Biochemist: The target is a PadR family transcriptional regulator from Erysipelotrichaceae, possibly a single domain of it: MAITVSGSLMDLCVLSLAAREDLYGYKLTQQMKELFDISESSLYPVLRRLTKAGLLKTYDLPHDGRMRRYYALTDSGFDALSEYREEWESFAKKINYLVEMDVERVQRRLGQ

The starting antibody Fv has a heavy chain (HC) and a light chain (LC), each numbered sequentially: VH: QVQLVQSGAEVKKPGASVKVSCKASGYNIYYHRMNWVRQAPGQGLEWMGLIVPLFGSTNYAQKLQGRVTMTTDTSTSTAYMELRSLRSDDTAVYYCARMREESPDDYWGQGTLVTVSS VL: DIQMTQSPSSLSASVGDRVTITCKASQNIITDLGWYQQKPGKAPKRLIYSADKLDSGVPSRFSGSGSGTEFTLTISNLQPEDFATYYCQQYFSSPYTFGQGTKLEIK

The two are predicted to dock like this:
Amino acid sequence: MAITVSGSLMDLCVLSLAAREDLYGYKLTQQMKELFDISESSLYPVLRRLTKAGLLKTYDLPHDGRMRRYYALTDSGFDALSEYREEWESFAKKINYLVEMDVERVQRRLGQ
Amino acid sequence: QVQLVQSGAEVKKPGASVKVSCKASGYNIYYHRMNWVRQAPGQGLEWMGLIVPLFGSTNYAQKLQGRVTMTTDTSTSTAYMELRSLRSDDTAVYYCARMREESPDDYWGQGTLVTVSS
Amino acid sequence: DIQMTQSPSSLSASVGDRVTITCKASQNIITDLGWYQQKPGKAPKRLIYSADKLDSGVPSRFSGSGSGTEFTLTISNLQPEDFATYYCQQYFSSPYTFGQGTKLEIK
């Protein structure tokens, strides 16, 4: 996939998933993989960094004789997510404007 | 509960600098952008710029380029706007404002009158 | 810089009236437009963001519309507390310019 998710956009995605529900690492990874071509090796460093920054917190619950680590969005995480959303909404609006400019002309050429 | 309280009125001479403070309460200023807007007496609103502390970025109006600096101090929950090389046409009420372009809610300081006179 | 031109510069209306204020951008700003109300001696208050979305606590008699270069603020069932000056602002491109303002006077 030529257009990929990384950097600040990865942060936005992870924080957004954690805002919907607390997720253990494997589940969060599976939900990201359903949408994007990413690896577990690219995702766990993000979880660790966001936790160290205080945007996520963790807790452990038992499951089938082993502990699962859940990631939950903190109050600071909700605040940060709000600012990430502002940046994304502004950026995406401008990208969509550019992509959709002269769409009629492009469609006519492709549809002939 | 979100409040923005600005520093008091100031009188300055041409060529001086002014630094207006904006103390925030009820939220963590590190995670929310801050706009600065001014209004000359009897005139409309003029956007000066904004700061996004989380991303370490600023955006200043071109006409103020080189004369304005916007900063935050998270430890004191205070935003600052410094305007240098003051001229008489910098006389205005200066506002700080927390607002989001794609989300509801805005909060404004009470305004700070800066008078620049000989 | 993107110029924002409001019309009219002032208007008078009666309580209960429907009034319309327009704002024209010198270039396409998509929907990156807000509407602000300001009363004498007070800080501005945002009414509308993203051209047509009401800010929190703003009465539903206020509405915004438009996209591209032409935008309107409509106040239905005008109330005495709506007497103020109104500004549009674009935030598509820096500097995020305001219109010159529209003074709404009640009769």
């Amino acid at each position: 996939m030529a257009i990929t998710v990384s950097g600040s956009l990865m942060d936005l995605c992870v924080l957004s998933l954690a805002a919907r529900e607390d997720l253990y690492g494997y589940k969060l990874t599976q939900q990201m993989k359903e949408l994007f071509d990413i690896s577990e090796s690219s995702l766990y460093p993000v979880l660790r960094r966001l936790t160290k920054a205080g945007l996520l917190k963790t807790y452990d619950l038992p499951h089938d004789g082993r502990m699962r680590r859940y990631y939950a969005l903190t109050d600071s995480g909700f605040d940060a997510l709000s600012e990430y959303r502002e940046e994304w909404e502004s950026f995406a609006k401008k990208i969509n404007y550019l992509v959709e400019m002269d769409v009629e002309r492009v469609q006519r050429r492709l549809g002939q | 509960q979100v409040q923005l309280v600005q520093s008091g009125a100031e009188v300055k001479k041409p060529g001086a600098s002014v630094k207006v403070s904006c103390k925030a309460s009820g939220y963590n200023i590190y995670y929310h952008r801050m706009n600065w807007v001014r209004q000359a007496p009897g005139q409309g609103l003029e956007w000066m710029g904004l700061i996004v502390p989380l991303f370490g970025s600023t955006n200043y109006a071109q006409k103020l380029q080189g004369r304005v600096t916007m900063t935050t101090d998270t430890s004191t929950s205070t935003a600052y706007m410094e305007l240098r090389s003051l001229r008489s046409d910098d006389t205005a009420v200066y506002y700080c404002a927390r607002m989001r372009e794609e989300s509801p809610d805005d909060y404004w300081g009470q305004g700070t009158l800066v008078t620049v006179s000989s | 810089d993107i110029q924002m031109t409001q019309s009219p510069s002032s208007l008078s209306a009666s309580v209960g009236d429907r009034v319309t204020i327009t704002c024209k951008a010198s270039q396409n700003i998509i929907t990156d437009l807000g509407w602000y109300q300001q009363k004498p001696g007070k800080a501005p208050k945002r009414l509308i963001y993203s051209a047509d979305k009401l800010d929190s606590g703003v009465p539903s008699r206020f509405s915004g519309s438009g996209s591209g270069t032409e935008f309107t603020l409509t106040i239905s069932n005008l109330q005495p507390e709506d007497f103020a000056t109104y500004y549009c602002q674009q935030y598509f491109s820096s500097p995020y310019t305001f219109g010159q303002g529209t003074k709404l006077e009640i009769k």

How does it sit?

Structural biologist: Every structure and binding outcome here is computed, not measured. The Fv lies along a helical stretch of the target. HC Y31, L54 and F55 cover the region around target A80 and Y84, while HC R33 and CDR-H3 face the acidic E83, E86 and E87. The LC meets target K93, K94 and Y97. Each mutant is compared with the parent, the best design so far.

Biochemist: What does HC V52I do?

Structural biologist: It is predicted to be harmless, with no real gain. Both valine and isoleucine rest against target E83, so the extra carbon in CDR-H2 seems to find nothing new. The parent keeps valine.

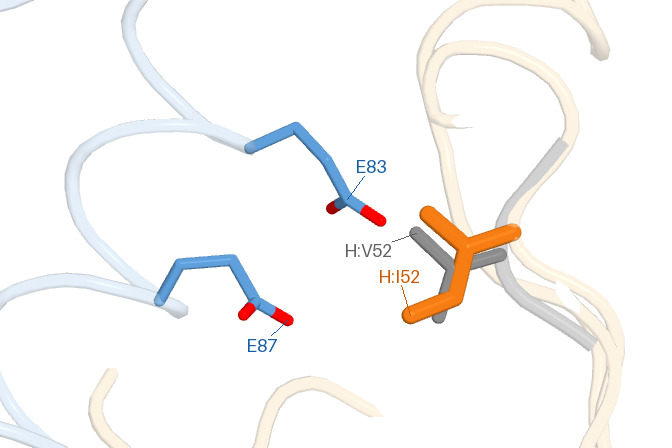
HC V52I near target E83 and E87, with the old side chain gray, the new one orange and target residues blue. Dashes in these pictures mark polar contacts in a single prediction; the text counts only contacts that most of the models share.

Biochemist: And LC I30Q with LC D32Q?

Structural biologist: The pair is predicted to be very damaging, and the mutant cannot be placed reliably. In CDR-L1, I30 lies against target K93 and Y97, and D32 forms a salt bridge with K93. Glutamines remove both a hydrophobic surface and a complementary charge, and either loss could matter.

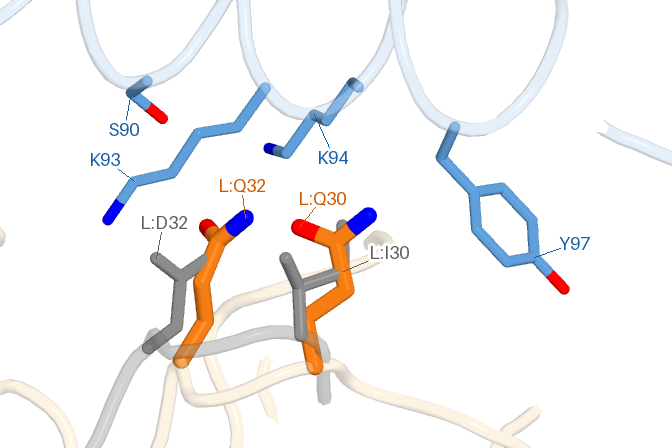
LC I30Q and D32Q beside target S90, K93, K94 and Y97.

Biochemist: What about LC F92W?

Structural biologist: It is predicted to strengthen binding. In CDR-L3, phenylalanine touches target K94 and makes a backbone hydrogen bond to it. Tryptophan keeps both and also reaches K93 and Y97, so its broader ring probably suits the lysines' hydrocarbon stems and the tyrosine. Elsewhere, HC R100 gains a salt bridge to target E83, while LC I30 and T31 lose contact with K93. This mutant becomes the parent.

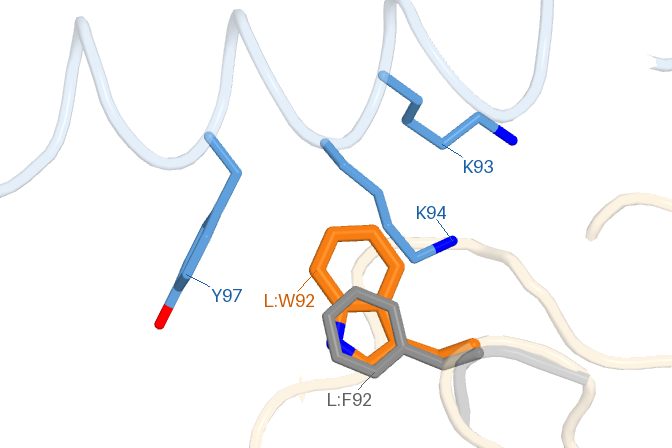
LC F92W with target K93, K94 and Y97.

Biochemist: How do HC R33H and HC F55Y fare together?

Structural biologist: They are strongly disfavored by the calculation, with no dependable pose. R33, in CDR-H1, forms salt bridges with target E83 and E87, which a shorter, mostly neutral histidine would struggle to replace. F55, in CDR-H2, nestles against E83, Y84 and E87, and tyrosine adds a hydroxyl there. This mutant cannot separate the two effects.

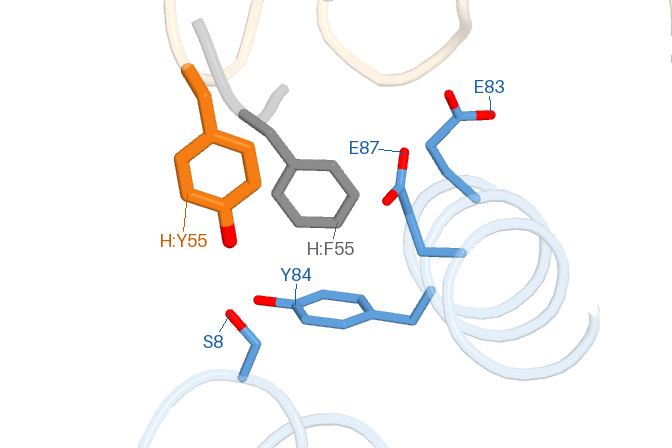
HC F55Y overlaid on the parent's pose, with target S8, E83, Y84 and E87.

Biochemist: And HC F55R with HC E101K?

Structural biologist: That mutant is inferior by the score. R55 forms a salt bridge with target E87 but gives up the ring's packing, and HC V52 and L54 lose contacts too. K101 keeps the backbone hydrogen bond to target E86, but trades a like charge near E86 for one near K94. Even with new salt bridges from HC R33 and R100 to E86, charge pairing apparently cannot replace the lost packing.

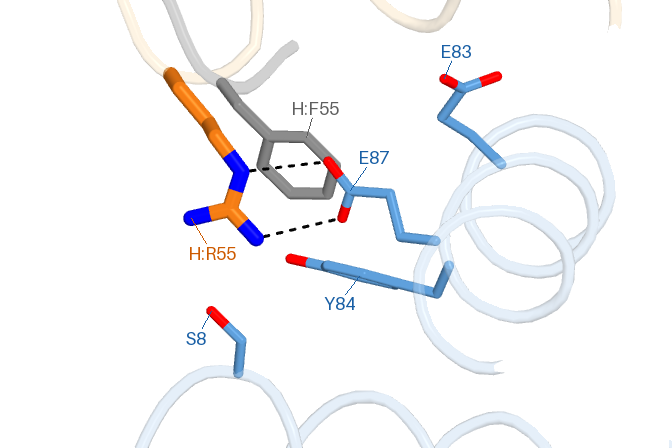
HC F55R with target S8, E83, Y84 and E87.

Biochemist: What happens with HC R100I and LC D32N?

Structural biologist: They are predicted to weaken binding sharply, leaving the pose uncertain. R100, in CDR-H3, runs along target S82, E83 and E86 and pairs with E83, while D32 pairs with K93. Both replacements are neutral, so the lost charge complementarity is a plausible cause, though neither is tested alone.

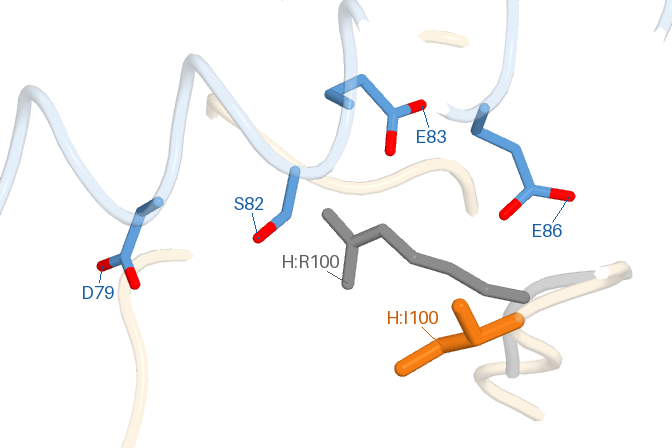
HC R100I overlaid on the parent's pose, with target D79, S82, E83 and E86.

Biochemist: What about HC F55A by itself?

Structural biologist: It is predicted to be very harmful, and no convincing pose emerges. A methyl group cannot span target E83, Y84 and E87 as the phenyl ring does. Since nothing else changes, this suggests the ring is an anchor.

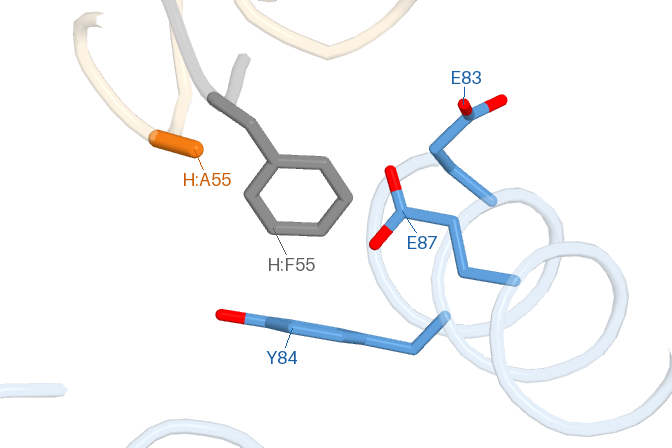
HC F55A with target E83, Y84 and E87.

Biochemist: And HC F55Y paired with HC E101F?

Structural biologist: The calculation heavily disfavors them and gives no trustworthy placement. Phenylalanine at 101 removes a negative charge near target E86, but adds bulk where the parent makes a backbone hydrogen bond. The ring against target Y84 changes too, so the cause is ambiguous.

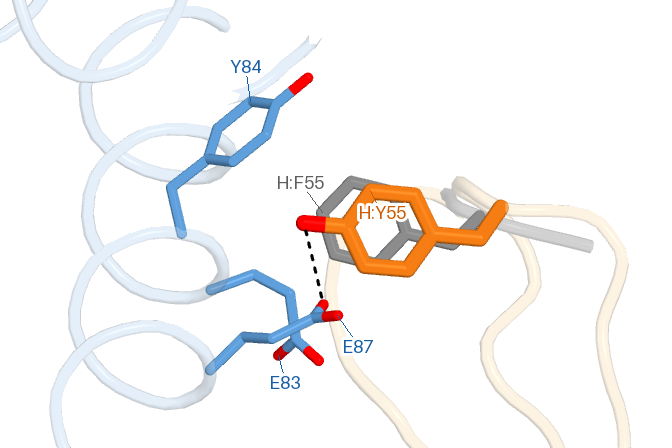
HC F55Y with target E83, Y84 and E87.

Biochemist: What comes of HC E102Y with LC N28P?

Structural biologist: The pair is predicted to be advantageous. E102, in CDR-H3, forms a salt bridge with target K93 but sits close to the like-charged E86 and E89. Tyrosine keeps the backbone hydrogen bond to E86 and lies across E86, E89, S90 and K93, plausibly easing repulsion while covering more helix. In CDR-L1, N28 only grazes target Y97, and proline makes no lasting contact. LC T31 regains its hydrogen bond to K93. The contacts point toward the tyrosine, but proline could help by stiffening its loop. Both enter the parent.

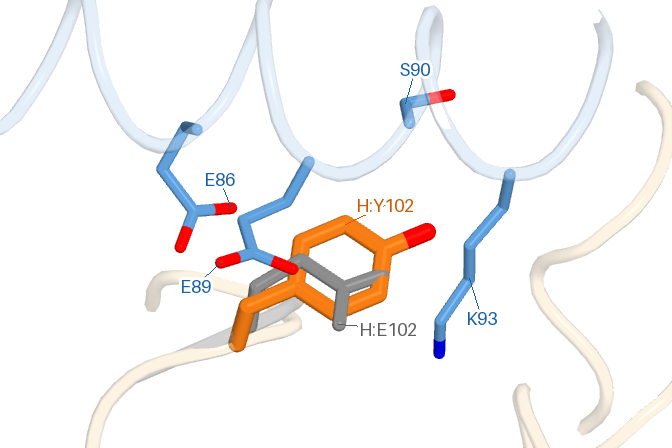
HC E102Y with target E86, E89, S90 and K93.

Biochemist: How about HC L54G?

Structural biologist: It is far inferior by the score, without a reliable pose. This CDR-H2 leucine fits against target A80, E83 and Y84. Glycine removes that hydrophobic side chain and may also loosen the loop carrying HC F55.

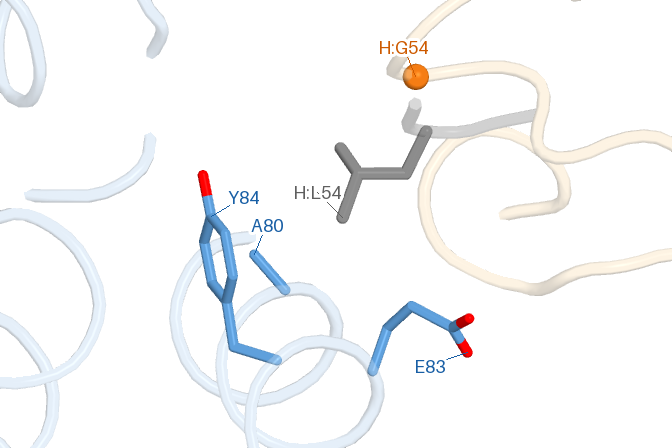
HC L54G with target A80, E83 and Y84.

Biochemist: And HC F55Q with LC W92F?

Structural biologist: Together they are predicted to be highly damaging, and the placement is unresolved. Glutamine puts a flexible polar group where the ring meets target Y84. LC 92 reverts to phenylalanine, which earlier touched K94 without reaching K93 or Y97. Packing probably suffers at both ends of the site.

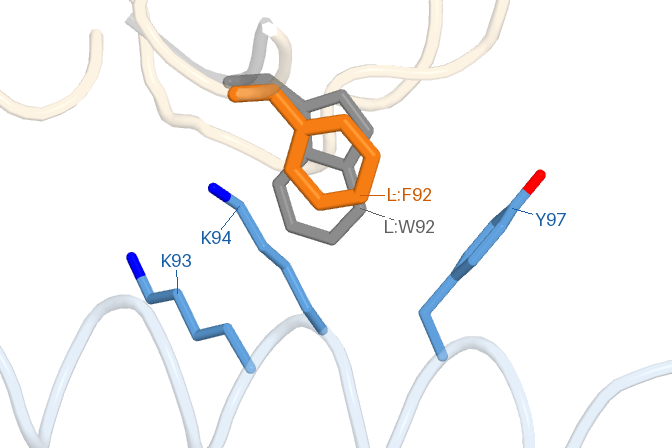
LC W92F with target K93, K94 and Y97.

Biochemist: What does HC F55Y do alone?

Structural biologist: It is predicted to weaken binding greatly. Yet tyrosine still touches target E83, Y84 and E87. Elsewhere, HC S103 gains a backbone hydrogen bond to E86 and LC I30 loses Y97. These contacts do not explain so large a drop. The hydroxyl may be awkward to accommodate, and it could account for the earlier F55Y pairs without their partners being at fault.

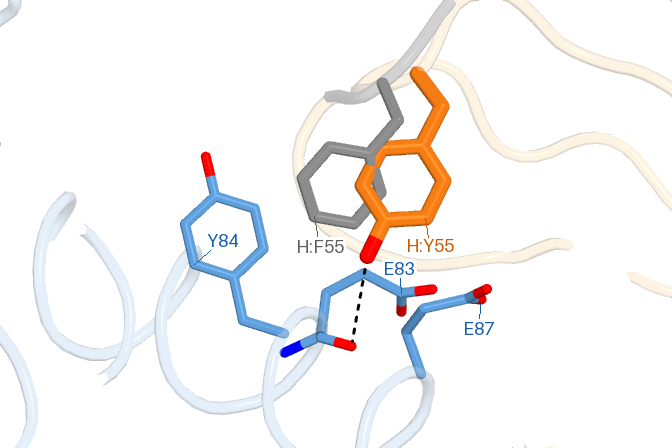
HC F55Y with target E83, Y84 and E87.

Biochemist: What about HC F55G with HC Y102G?

Structural biologist: The pair is predicted to be severely harmful, with no credible pose. It strips one ring from around target Y84 and another from E86, E89, S90 and K93. Since shrinking F55 alone is already costly, this says little about position 102.

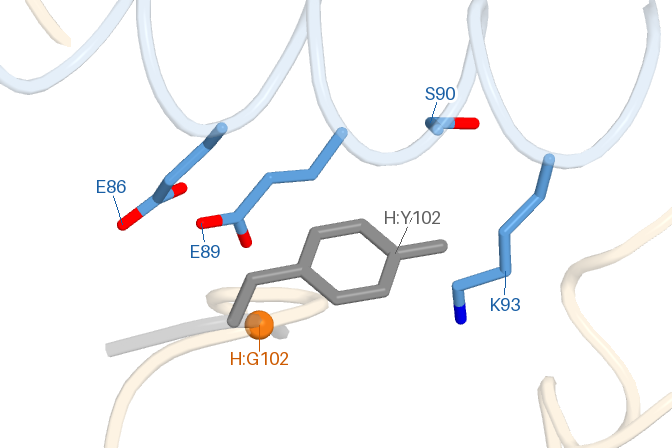
HC Y102G with target E86, E89, S90 and K93.

Biochemist: And HC Y102R?

Structural biologist: It is predicted to be tolerated, about level with the parent. Arginine keeps the backbone hydrogen bond to target E86 and the packing along E86, E89 and S90, and adds a salt bridge to E86. However, it stops packing against K93 and brings positive charge near K93 and K94, while HC E101 loses its backbone hydrogen bond. Gains and losses seem to cancel, and tyrosine stays.

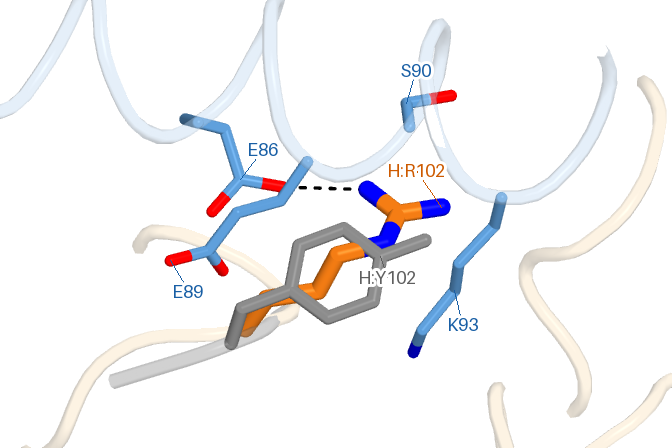
HC Y102R with target E86, E89, S90 and K93.

Biochemist: How do HC R33Y and HC E101K fare?

Structural biologist: They are strongly disfavored by the calculation. Y33 touches target E83 and hydrogen bonds to E87, but arginine's salt bridges to both are gone. K101 keeps the backbone hydrogen bond to E86 and removes the like charge beside it. HC H32 and S103 gain hydrogen bonds, while HC L54 loses contact with E83. Neutral bonds may be poor replacements for charge here, though the lysine could share the blame.

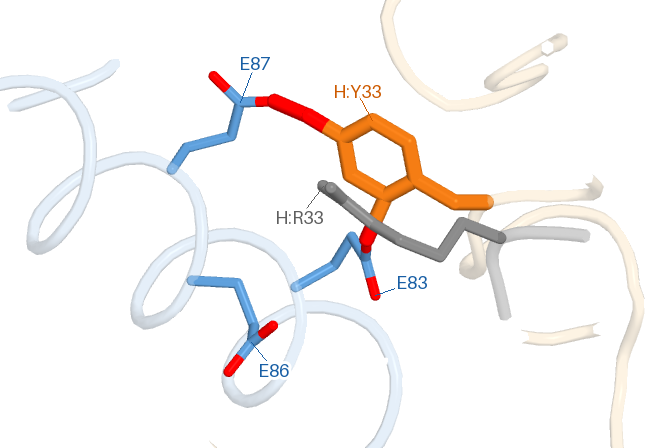
HC R33Y with target E83, E86 and E87.

Biochemist: Which design is best overall?

Structural biologist: The one carrying HC E102Y, LC N28P and LC F92W. It is far superior to the start by the score, with a moderately confident predicted interface. Its sequence is: VH: QVQLVQSGAEVKKPGASVKVSCKASGYNIYYHRMNWVRQAPGQGLEWMGLIVPLFGSTNYAQKLQGRVTMTTDTSTSTAYMELRSLRSDDTAVYYCARMREYSPDDYWGQGTLVTVSS VL: DIQMTQSPSSLSASVGDRVTITCKASQPIITDLGWYQQKPGKAPKRLIYSADKLDSGVPSRFSGSGSGTEFTLTISNLQPEDFATYYCQQYWSSPYTFGQGTKLEIK

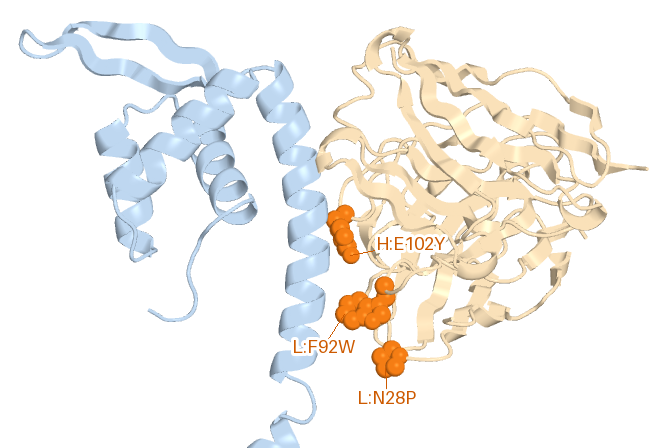
The final complex, with the target pale blue, the binder pale orange and side chains that differ from the start as orange spheres.

Biochemist: So what does this target want from a binder?

Structural biologist: The predictions favor hydrophobic packing along its helix, with charges matched locally. Around target A80 and Y84, they favor leucine at HC 54 and phenylalanine at HC 55, where even tyrosine is costly. Around target K93, K94 and Y97, they prefer tryptophan at LC 92. HC 102 suits tyrosine or arginine lying along target E86, E89 and S90.

The best design also keeps HC R33 and R100 against the acidic patch around target E83, and LC D32 against K93, although those charges are only ever changed alongside other substitutions. HC Y31 covers target L55, S76, D79 and A80, but is untested. The predictions argue against trimming HC 54, adding polarity or losing bulk at HC 55 and, more tentatively, neutralizing those charged residues.